Researcher: A phenylalanine on a helix near the target's N-terminus marks this site. The target is the multifunctional methyltransferase subunit TRM112-like protein from Rhabditomorpha: MKLLTHNFLSSRFLKNVTNGYPLILRANQIANKEVEFNENFVLNMMPKLDYASLYNAAYSIGEAGNMPASLPDDWETNSSLLMELHRVMLCVEIVDGELECPDTGRKFPIKDGIPNLLVNENEV

The starting nanobody, numbered sequentially rather than by an antibody scheme, is: QVQLVETGGGLVQTGGSLRLSCKASGRISSQYAIGWFRQAPGKERDFVAKILWSGGSTTYADSVKGRFTISRDNASNMVYLLMNNLKPEDTAVYYCAAGLDFLFEEGLLDDIGYWGQGTQVTVSS

The two are predicted to dock like this:
């Protein structure tokens, strides 16, 4: 699972969950994948994601690197920051781990890089 | 786990029609989309269409808008791709996919968790 994917995950599909975001991330195995840098992808993605959640997830697994805690106003023209954001979004991969609902504690496994968000009918 | 099985591929003349079917076995999350990608020889897999499992919202690639229609049957867990006015450039292996809705349009194919085996569509002149 890429950290970018984690940024878009929620547990709001569960019964009695109103927030369900961000999911609590626990990484048992992390891989760093080589992904060709694409500046336009990063520029187009940044408005769609929650930066605070990306930073906190990266920090919690020891992968924040040189990410600032707050996104600076000039981020679009900062080439070294764009490259760091690319690394964190796309190159950091959780191979084995767990996602947890922050409201109810419902846990979902990450196996072979795939988050499993499948649930029983009585949970929704 | 979700299992996907495509059917309905084949050979068709330019201007003809085909309907692809995808049978989804297992439980589908409301955050999931089911959709179609296609891969021509020597090319990457391209997004074709998706349908949200909850609410049934549909999205199409520009190259197929007005020609292709995605639909589903909730009772049978079937997803259909009706392909009208087929052109030689539509020739590809078509894959059914299931995963988080966001992943389909952003091209994050490695994080799409479930794929069918593919079905060949060949459009002759």
């Amino acid at each position: 699972m890429k950290l970018l994917t984690h940024n878009f995950l929620s547990s709001r599909f569960l019964k009695n969950v109103t927030n369900g975001y961000p999911l609590i991330l626990r990484a048992n195995q992390i891989a760093n994948k080589e992904v060709e840098f694409n500046e336009n992808f990063v520029l187009n993605m940044m408005p769609k994601l929650d930066y605070a959640s990306l930073y906190n997830a990266a920090y919690s697994i020891g992968e924040a690197g040189n990410m600032p805690a707050s996104l600076p106003d000039d981020w679009e023209t900062n080439s070294s920051l764009l490259m760091e954001l690319h690394r964190v979004m796309l190159c950091v991969e959780i191979v084995d781990g767990e996602l947890e609902c922050p409201d109810t504690g419902r846990k979902f496994p990450i196996k072979d890089g795939i988050p499993n968000l499948l649930v029983n009918e009585n949970e929704v | 786990q979700v299992q996907l099985v495509e059917t309905g591929g084949g050979l068709v003349q330019t201007g003809g029609s085909l309907r692809l079917s995808c049978k989804a076995s297992g439980r589908i999350s409301s955050q999931y989309a089911i959709g179609w990608f296609r891969q021509a020889p020597g090319k990457e897999r391209d997004f074709v269409a998706k349908i949200l499992w909850s609410g049934g919202s549909t999205t199409y690639a520009d190259s197929v808008k007005g020609r292709f229609t995605i639909s589903r049957d909730n009772a049978s867990n079937m997803v259909y791709l009706l392909m009208n006015n087929l052109k030689p450039e539509d020739t590809a292996v078509y894959y059914c996919a299931a995963g988080l809705d966001f992943l389909f349009e952003e091209g994050l194919l490695d994080d799409i968790g479930y794929w069918g085996q593919g079905t060949q569509v060949t459009v002759s002149s």

Modeller: All structures and binding effects here come from computation, not measurement. In the starting model, the binder's CDR3 lies against that residue, Phe8, and its neighbours, while CDR1 reaches the target's Phe13 and C-terminal loop.

Researcher: Does Arg27 to Ser, in CDR1, raise, lower or preserve predicted binding?

Modeller: It preserves it. Arginine hydrogen-bonds to the backbone of the target's Val119 and leans on Glu121; serine touches Leu118 instead. The long, charged side chain seems dispensable, but without a gain the start remains the working design.

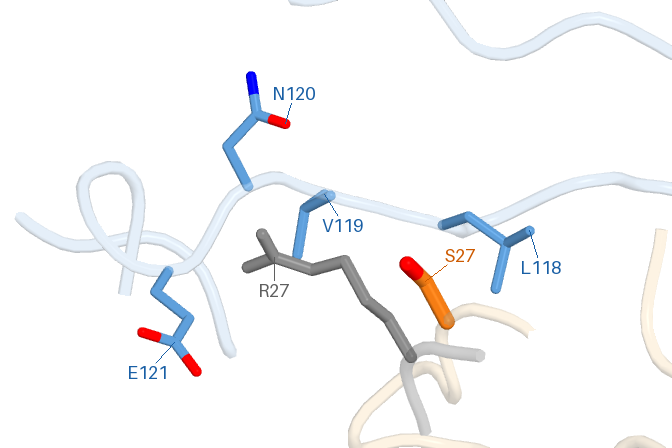
Arg27 to Ser near the target's Leu118, Val119 and Glu121, with the old side chain gray, the new one orange and target residues blue. Only one of the repeated predictions is pictured each time, with dashes for its possible hydrogen bonds; the text goes by what most predictions agree on, which may be fewer bonds.

Researcher: Does Asp110 to Tyr, in CDR3, make a better binder?

Modeller: No, it is predicted to be no different. Aspartate only grazes the target's Lys2 and Ile114. The ring rests against Lys2, to no apparent benefit.

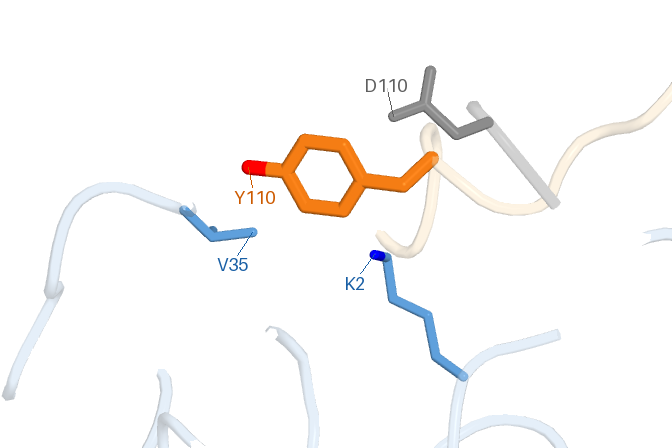
Asp110 to Tyr with the target's Lys2 and Val35.

Researcher: True or false: Leu100 to Tyr, in CDR3, boosts predicted affinity.

Modeller: False; it stays level. Tyrosine keeps leucine's contact with the target's Leu9, reaches Pro115 and Leu117, and hydrogen-bonds to the Pro115 backbone. Those additions may only repay the cost of burying a hydroxyl.

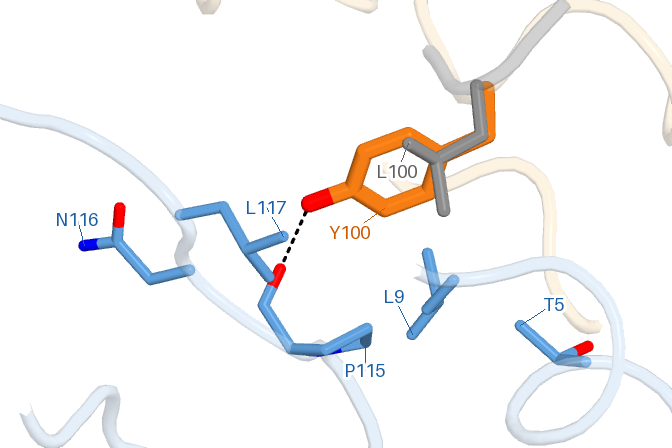
Leu100 to Tyr with the target's Leu9, Pro115 and Leu117.

Researcher: Which way does Asp111 to Asn, in CDR3, move binding?

Modeller: It lowers it in the prediction. Aspartate hydrogen-bonds to the target's Thr5 and Lys2 backbone, despite the like charge of Glu93 nearby. With asparagine, the binder cannot be placed reliably. I infer that the carboxylate's strength as an acceptor outweighs the repulsion, and Asp111 stays.

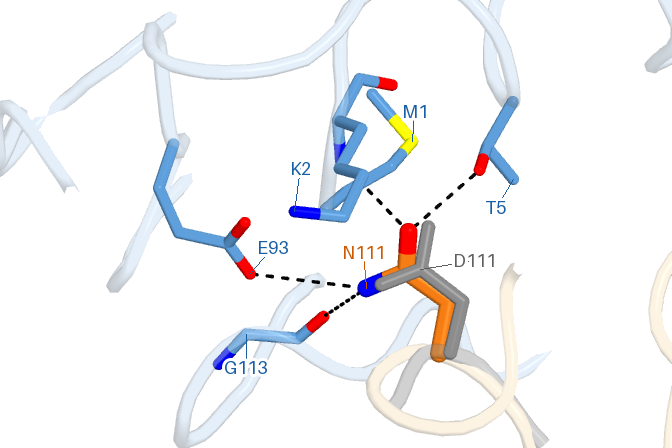
Asp111 to Asn with the target's Lys2, Thr5 and Glu93.

Researcher: Is the binder better with Phe102 to Leu, in CDR3?

Modeller: No, computed binding is much the same. Phenylalanine lies against the target's Phe8; leucine meets both Phe8 and Leu9. The pose shifts, trading contacts: the binder's Asp110 gains a salt bridge to the target's Lys2, for instance, while its Leu100 leaves Leu9. A ring appears optional here.

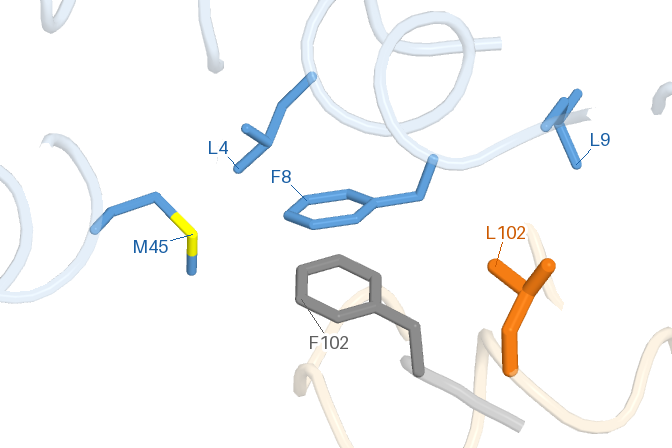
Phe102 to Leu with the target's Phe8 and Leu9.

Researcher: True or false: Arg27 to Lys strengthens binding.

Modeller: False; predicted affinity holds steady. Lysine loses arginine's backbone hydrogen bond and only skims the target's Leu118, Val119 and Asn120. Elsewhere, the binder's Asp110 pairs with the target's Lys2. As with serine, position 27 looks tolerant, and the working design is unchanged.

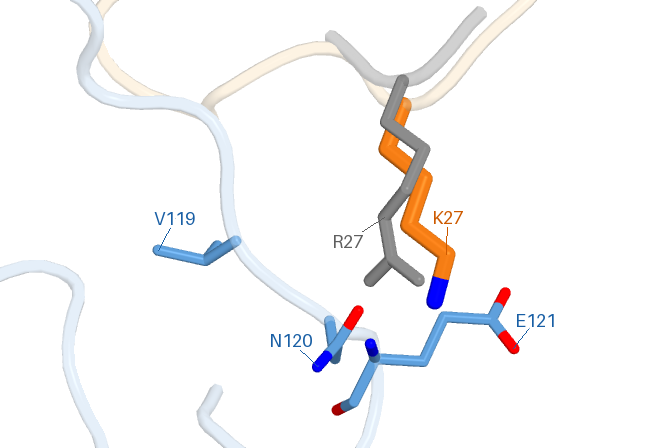
Arg27 to Lys with the target's Val119, Asn120 and Glu121.

Researcher: Does Glu106 to Leu, in CDR3, raise, lower or preserve binding?

Modeller: It raises predicted binding by a large margin. Glutamate touches the target's Met45 and forms a salt bridge with Lys48. Leucine gives up that bridge, keeps Met45 and adds Phe8. Around it, the binder's Phe102 gains the target's Leu9, and its Leu103 and Asp111 settle against Thr5. Covering this hydrophobic patch is probably worth more than an ion pair that competes with water. This variant becomes the working design.

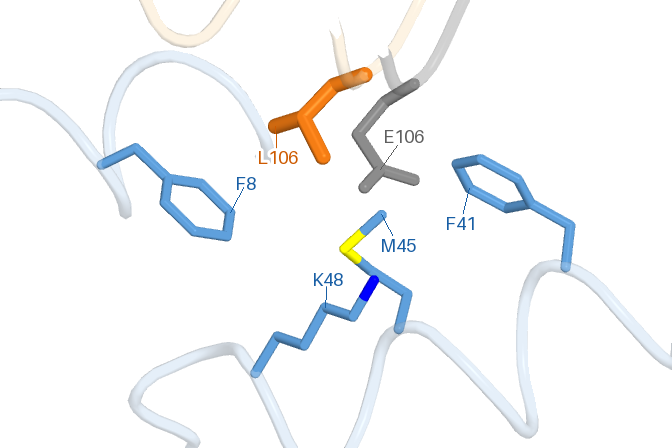
Glu106 to Leu with the target's Phe8, Met45 and Lys48.

Researcher: Does Leu106 to Phe then make a better binder?

Modeller: No, the two are predicted to be alike. Both contact the target's Phe8 and Met45, suggesting that the patch favors nonpolar character in either shape. Leucine stays.

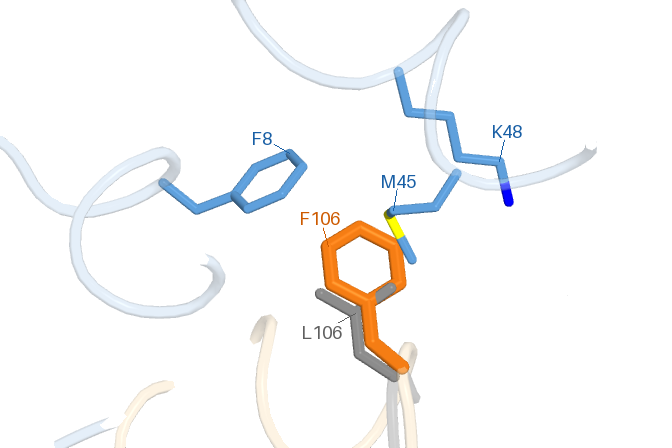
Leu106 to Phe with the target's Phe8, Met45 and Lys48.

Researcher: True or false: Asp110 to Gln boosts affinity.

Modeller: False; computed affinity goes down, so aspartate stays. It grazes the target's Lys2 and Ile114, while glutamine is equally loose against Lys2, Lys33 and Glu93. Losing the charge cannot be the whole explanation, since tyrosine is tolerated in the starting design. These faint contacts leave the cause unclear.

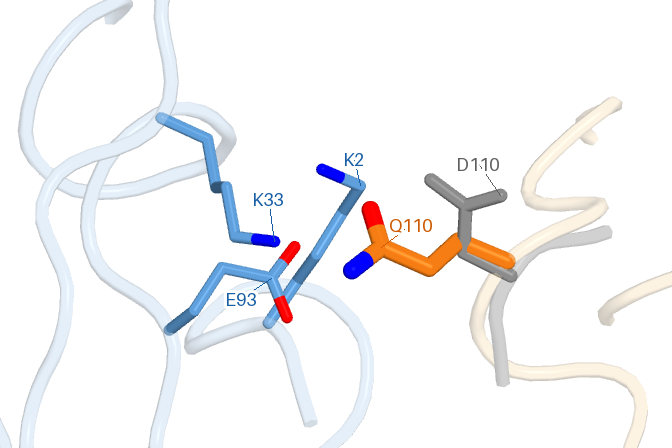
Asp110 to Gln with the target's Lys2, Lys33 and Glu93.

Researcher: What does Gln31 to Leu, in CDR1, do to binding?

Modeller: It lowers it sharply in the prediction. Glutamine rests against the target's Phe13, and in the starting model also hydrogen-bonds to Ser10. With leucine, no dependable binding arrangement emerges. Despite the neighbouring ring, this spot may need a polar group, so the substitution is dropped.

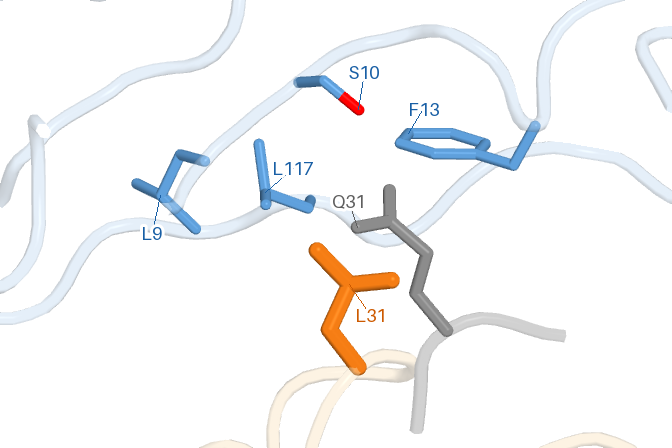
Gln31 to Leu with the target's Ser10, Phe13 and Leu117.

Researcher: Does Ser30 to Asp, in CDR1, improve the binder?

Modeller: No, predicted binding is no different. Serine just brushes the target's Phe13, and aspartate finds no lasting partner. The position seems peripheral, and serine stays.

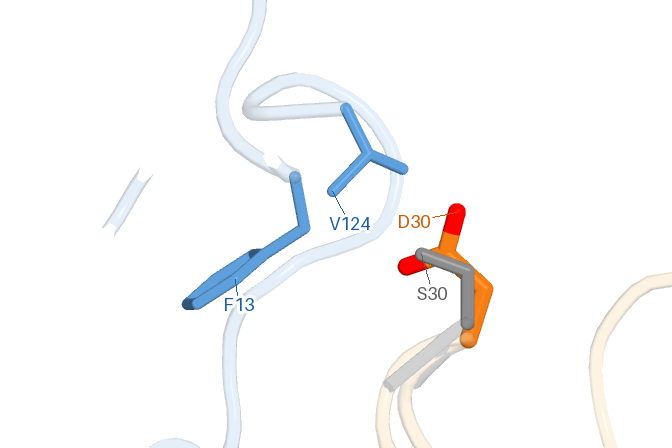
Ser30 to Asp with the target's Phe13 and Val124.

Researcher: True or false: Gly113 to Phe, in the binder's CDR3, increases affinity.

Modeller: False; modelled affinity falls. Glycine scarcely reaches the target's Ile114, whereas phenylalanine presses against Ile114 and Pro115. Other contacts appear, including a salt bridge from the binder's Asp111 to the target's Lys2. However, the binder's Tyr32, Leu103 and Asp111 lose the target's Leu118, Thr5 and Met1, respectively. The bulk may disturb the surrounding fit, so glycine is kept.

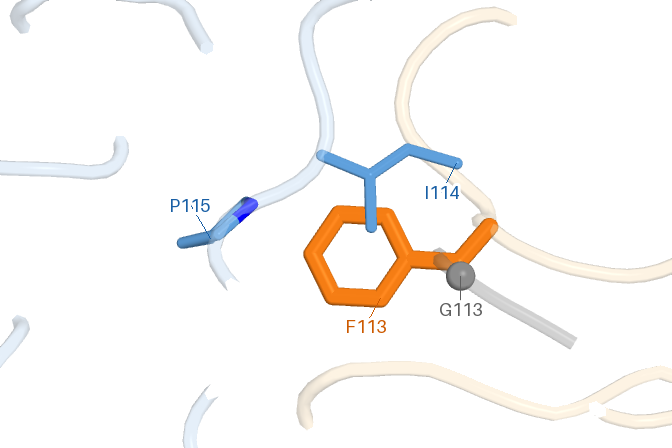
The binder's Gly113 to Phe with the target's Ile114 and Pro115.

Researcher: Does Tyr32 to Arg, in CDR1, raise, lower or preserve binding?

Modeller: The prediction is that it lowers it. Tyrosine lies across the target's Leu117 and Leu118 and hydrogen-bonds to the Leu117 backbone. Arginine holds none of these contacts steadily. A flexible, charged chain presumably suits the leucines poorly, and Tyr32 stays.

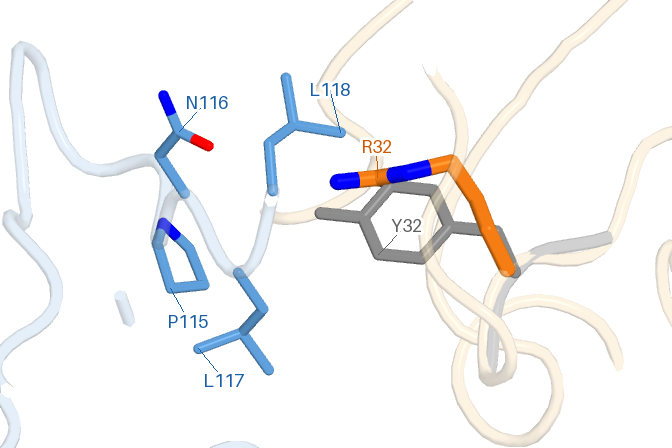
Tyr32 to Arg with the target's Leu117 and Leu118.

Researcher: Does Tyr114 to His, in CDR3, give a better binder?

Modeller: No, expected binding is about equal. Tyrosine touches the target's Leu118; histidine has no stable contact, and the binder's Tyr32 also loses Leu118. Those contacts seem to contribute little. The working design keeps tyrosine.

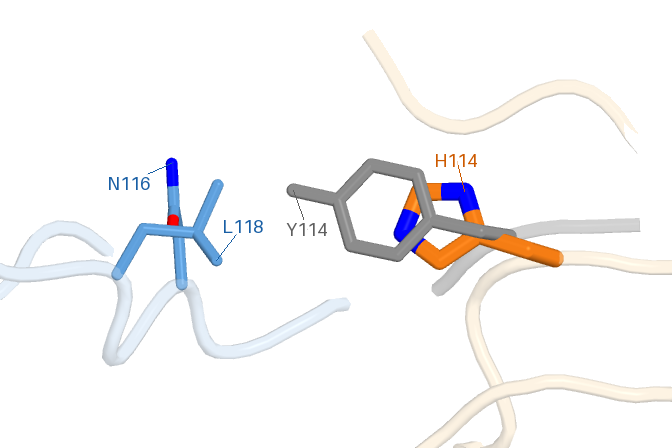
Tyr114 to His with the target's Asn116 and Leu118.

Researcher: True or false: Gln31 to Asn boosts affinity.

Modeller: True, predicted affinity goes up. Asparagine keeps glutamine's contact with the target's Phe13 and adds a hydrogen bond to the Leu117 backbone. The binder's Ser29 also gains the target's Val119, touching it and hydrogen-bonding to its backbone. The shorter amide probably lets CDR1 sit closer, while keeping the polarity that leucine lacks. The working design takes this substitution.

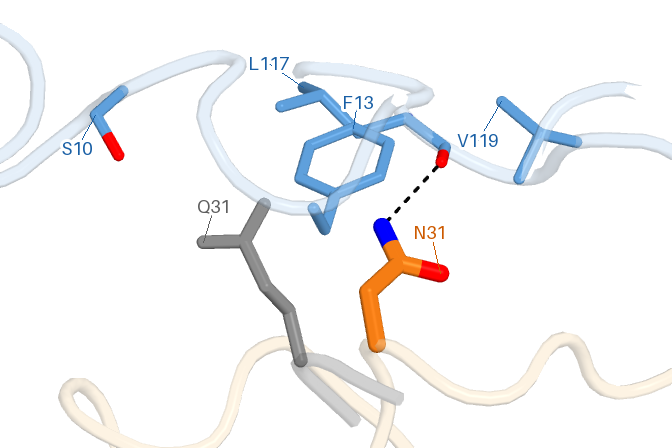
Gln31 to Asn with the target's Phe13, Leu117 and Val119.

Researcher: Does Gly107 to Ala, in CDR3, raise, lower or preserve binding?

Modeller: It preserves predicted binding. Neither residue engages the target consistently, and the loop seems to accommodate the added methyl. Glycine stays.

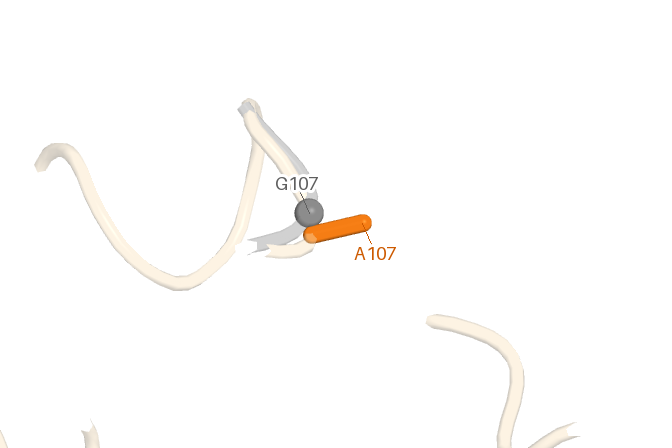
Gly107 to Ala, with no target residue close enough to be drawn.

Researcher: Which design comes out best overall?

Modeller: The one carrying Glu106 to Leu and Gln31 to Asn. It is predicted to bind far better than the start, with a confidently modelled interface: QVQLVETGGGLVQTGGSLRLSCKASGRISSNYAIGWFRQAPGKERDFVAKILWSGGSTTYADSVKGRFTISRDNASNMVYLLMNNLKPEDTAVYYCAAGLDFLFELGLLDDIGYWGQGTQVTVSS

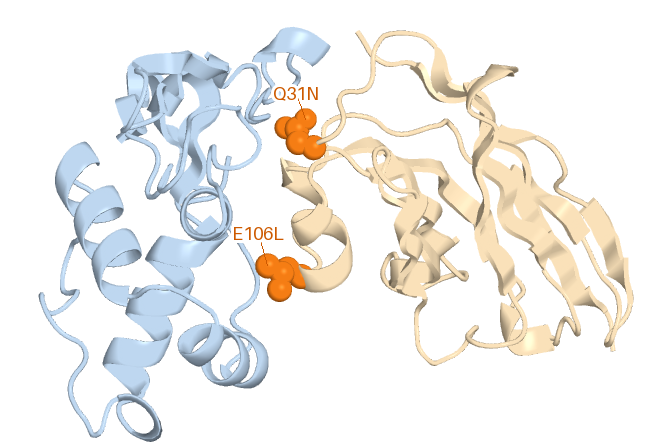
The final complex, with the target pale blue, the binder pale orange and the side chains that differ from the start as orange spheres.

Researcher: What does this target want from a binder?

Modeller: The predictions favor hydrophobic cover over its helical patch at Leu4, Thr5, Phe8 and Leu9, supplied by the binder's Phe102, Leu103, Leu106 and Leu108. Leucine or phenylalanine serves at 102 and 106, while glutamate at 106 does much worse despite its salt bridge.

They also favor polar groups placed against the target's backbone: the binder's Asp111 at Lys2, and its short amide Asn31 and aromatic Tyr32 at Leu117, supported by Ser29 at Val119. Binder positions 27, 30, 100, 107 and 114 tolerate the substitutions tried, without gain.

In the binder, the predictions argue against asparagine at 111, leucine at 31, arginine at 32, glutamine at 110 and a bulky ring at 113.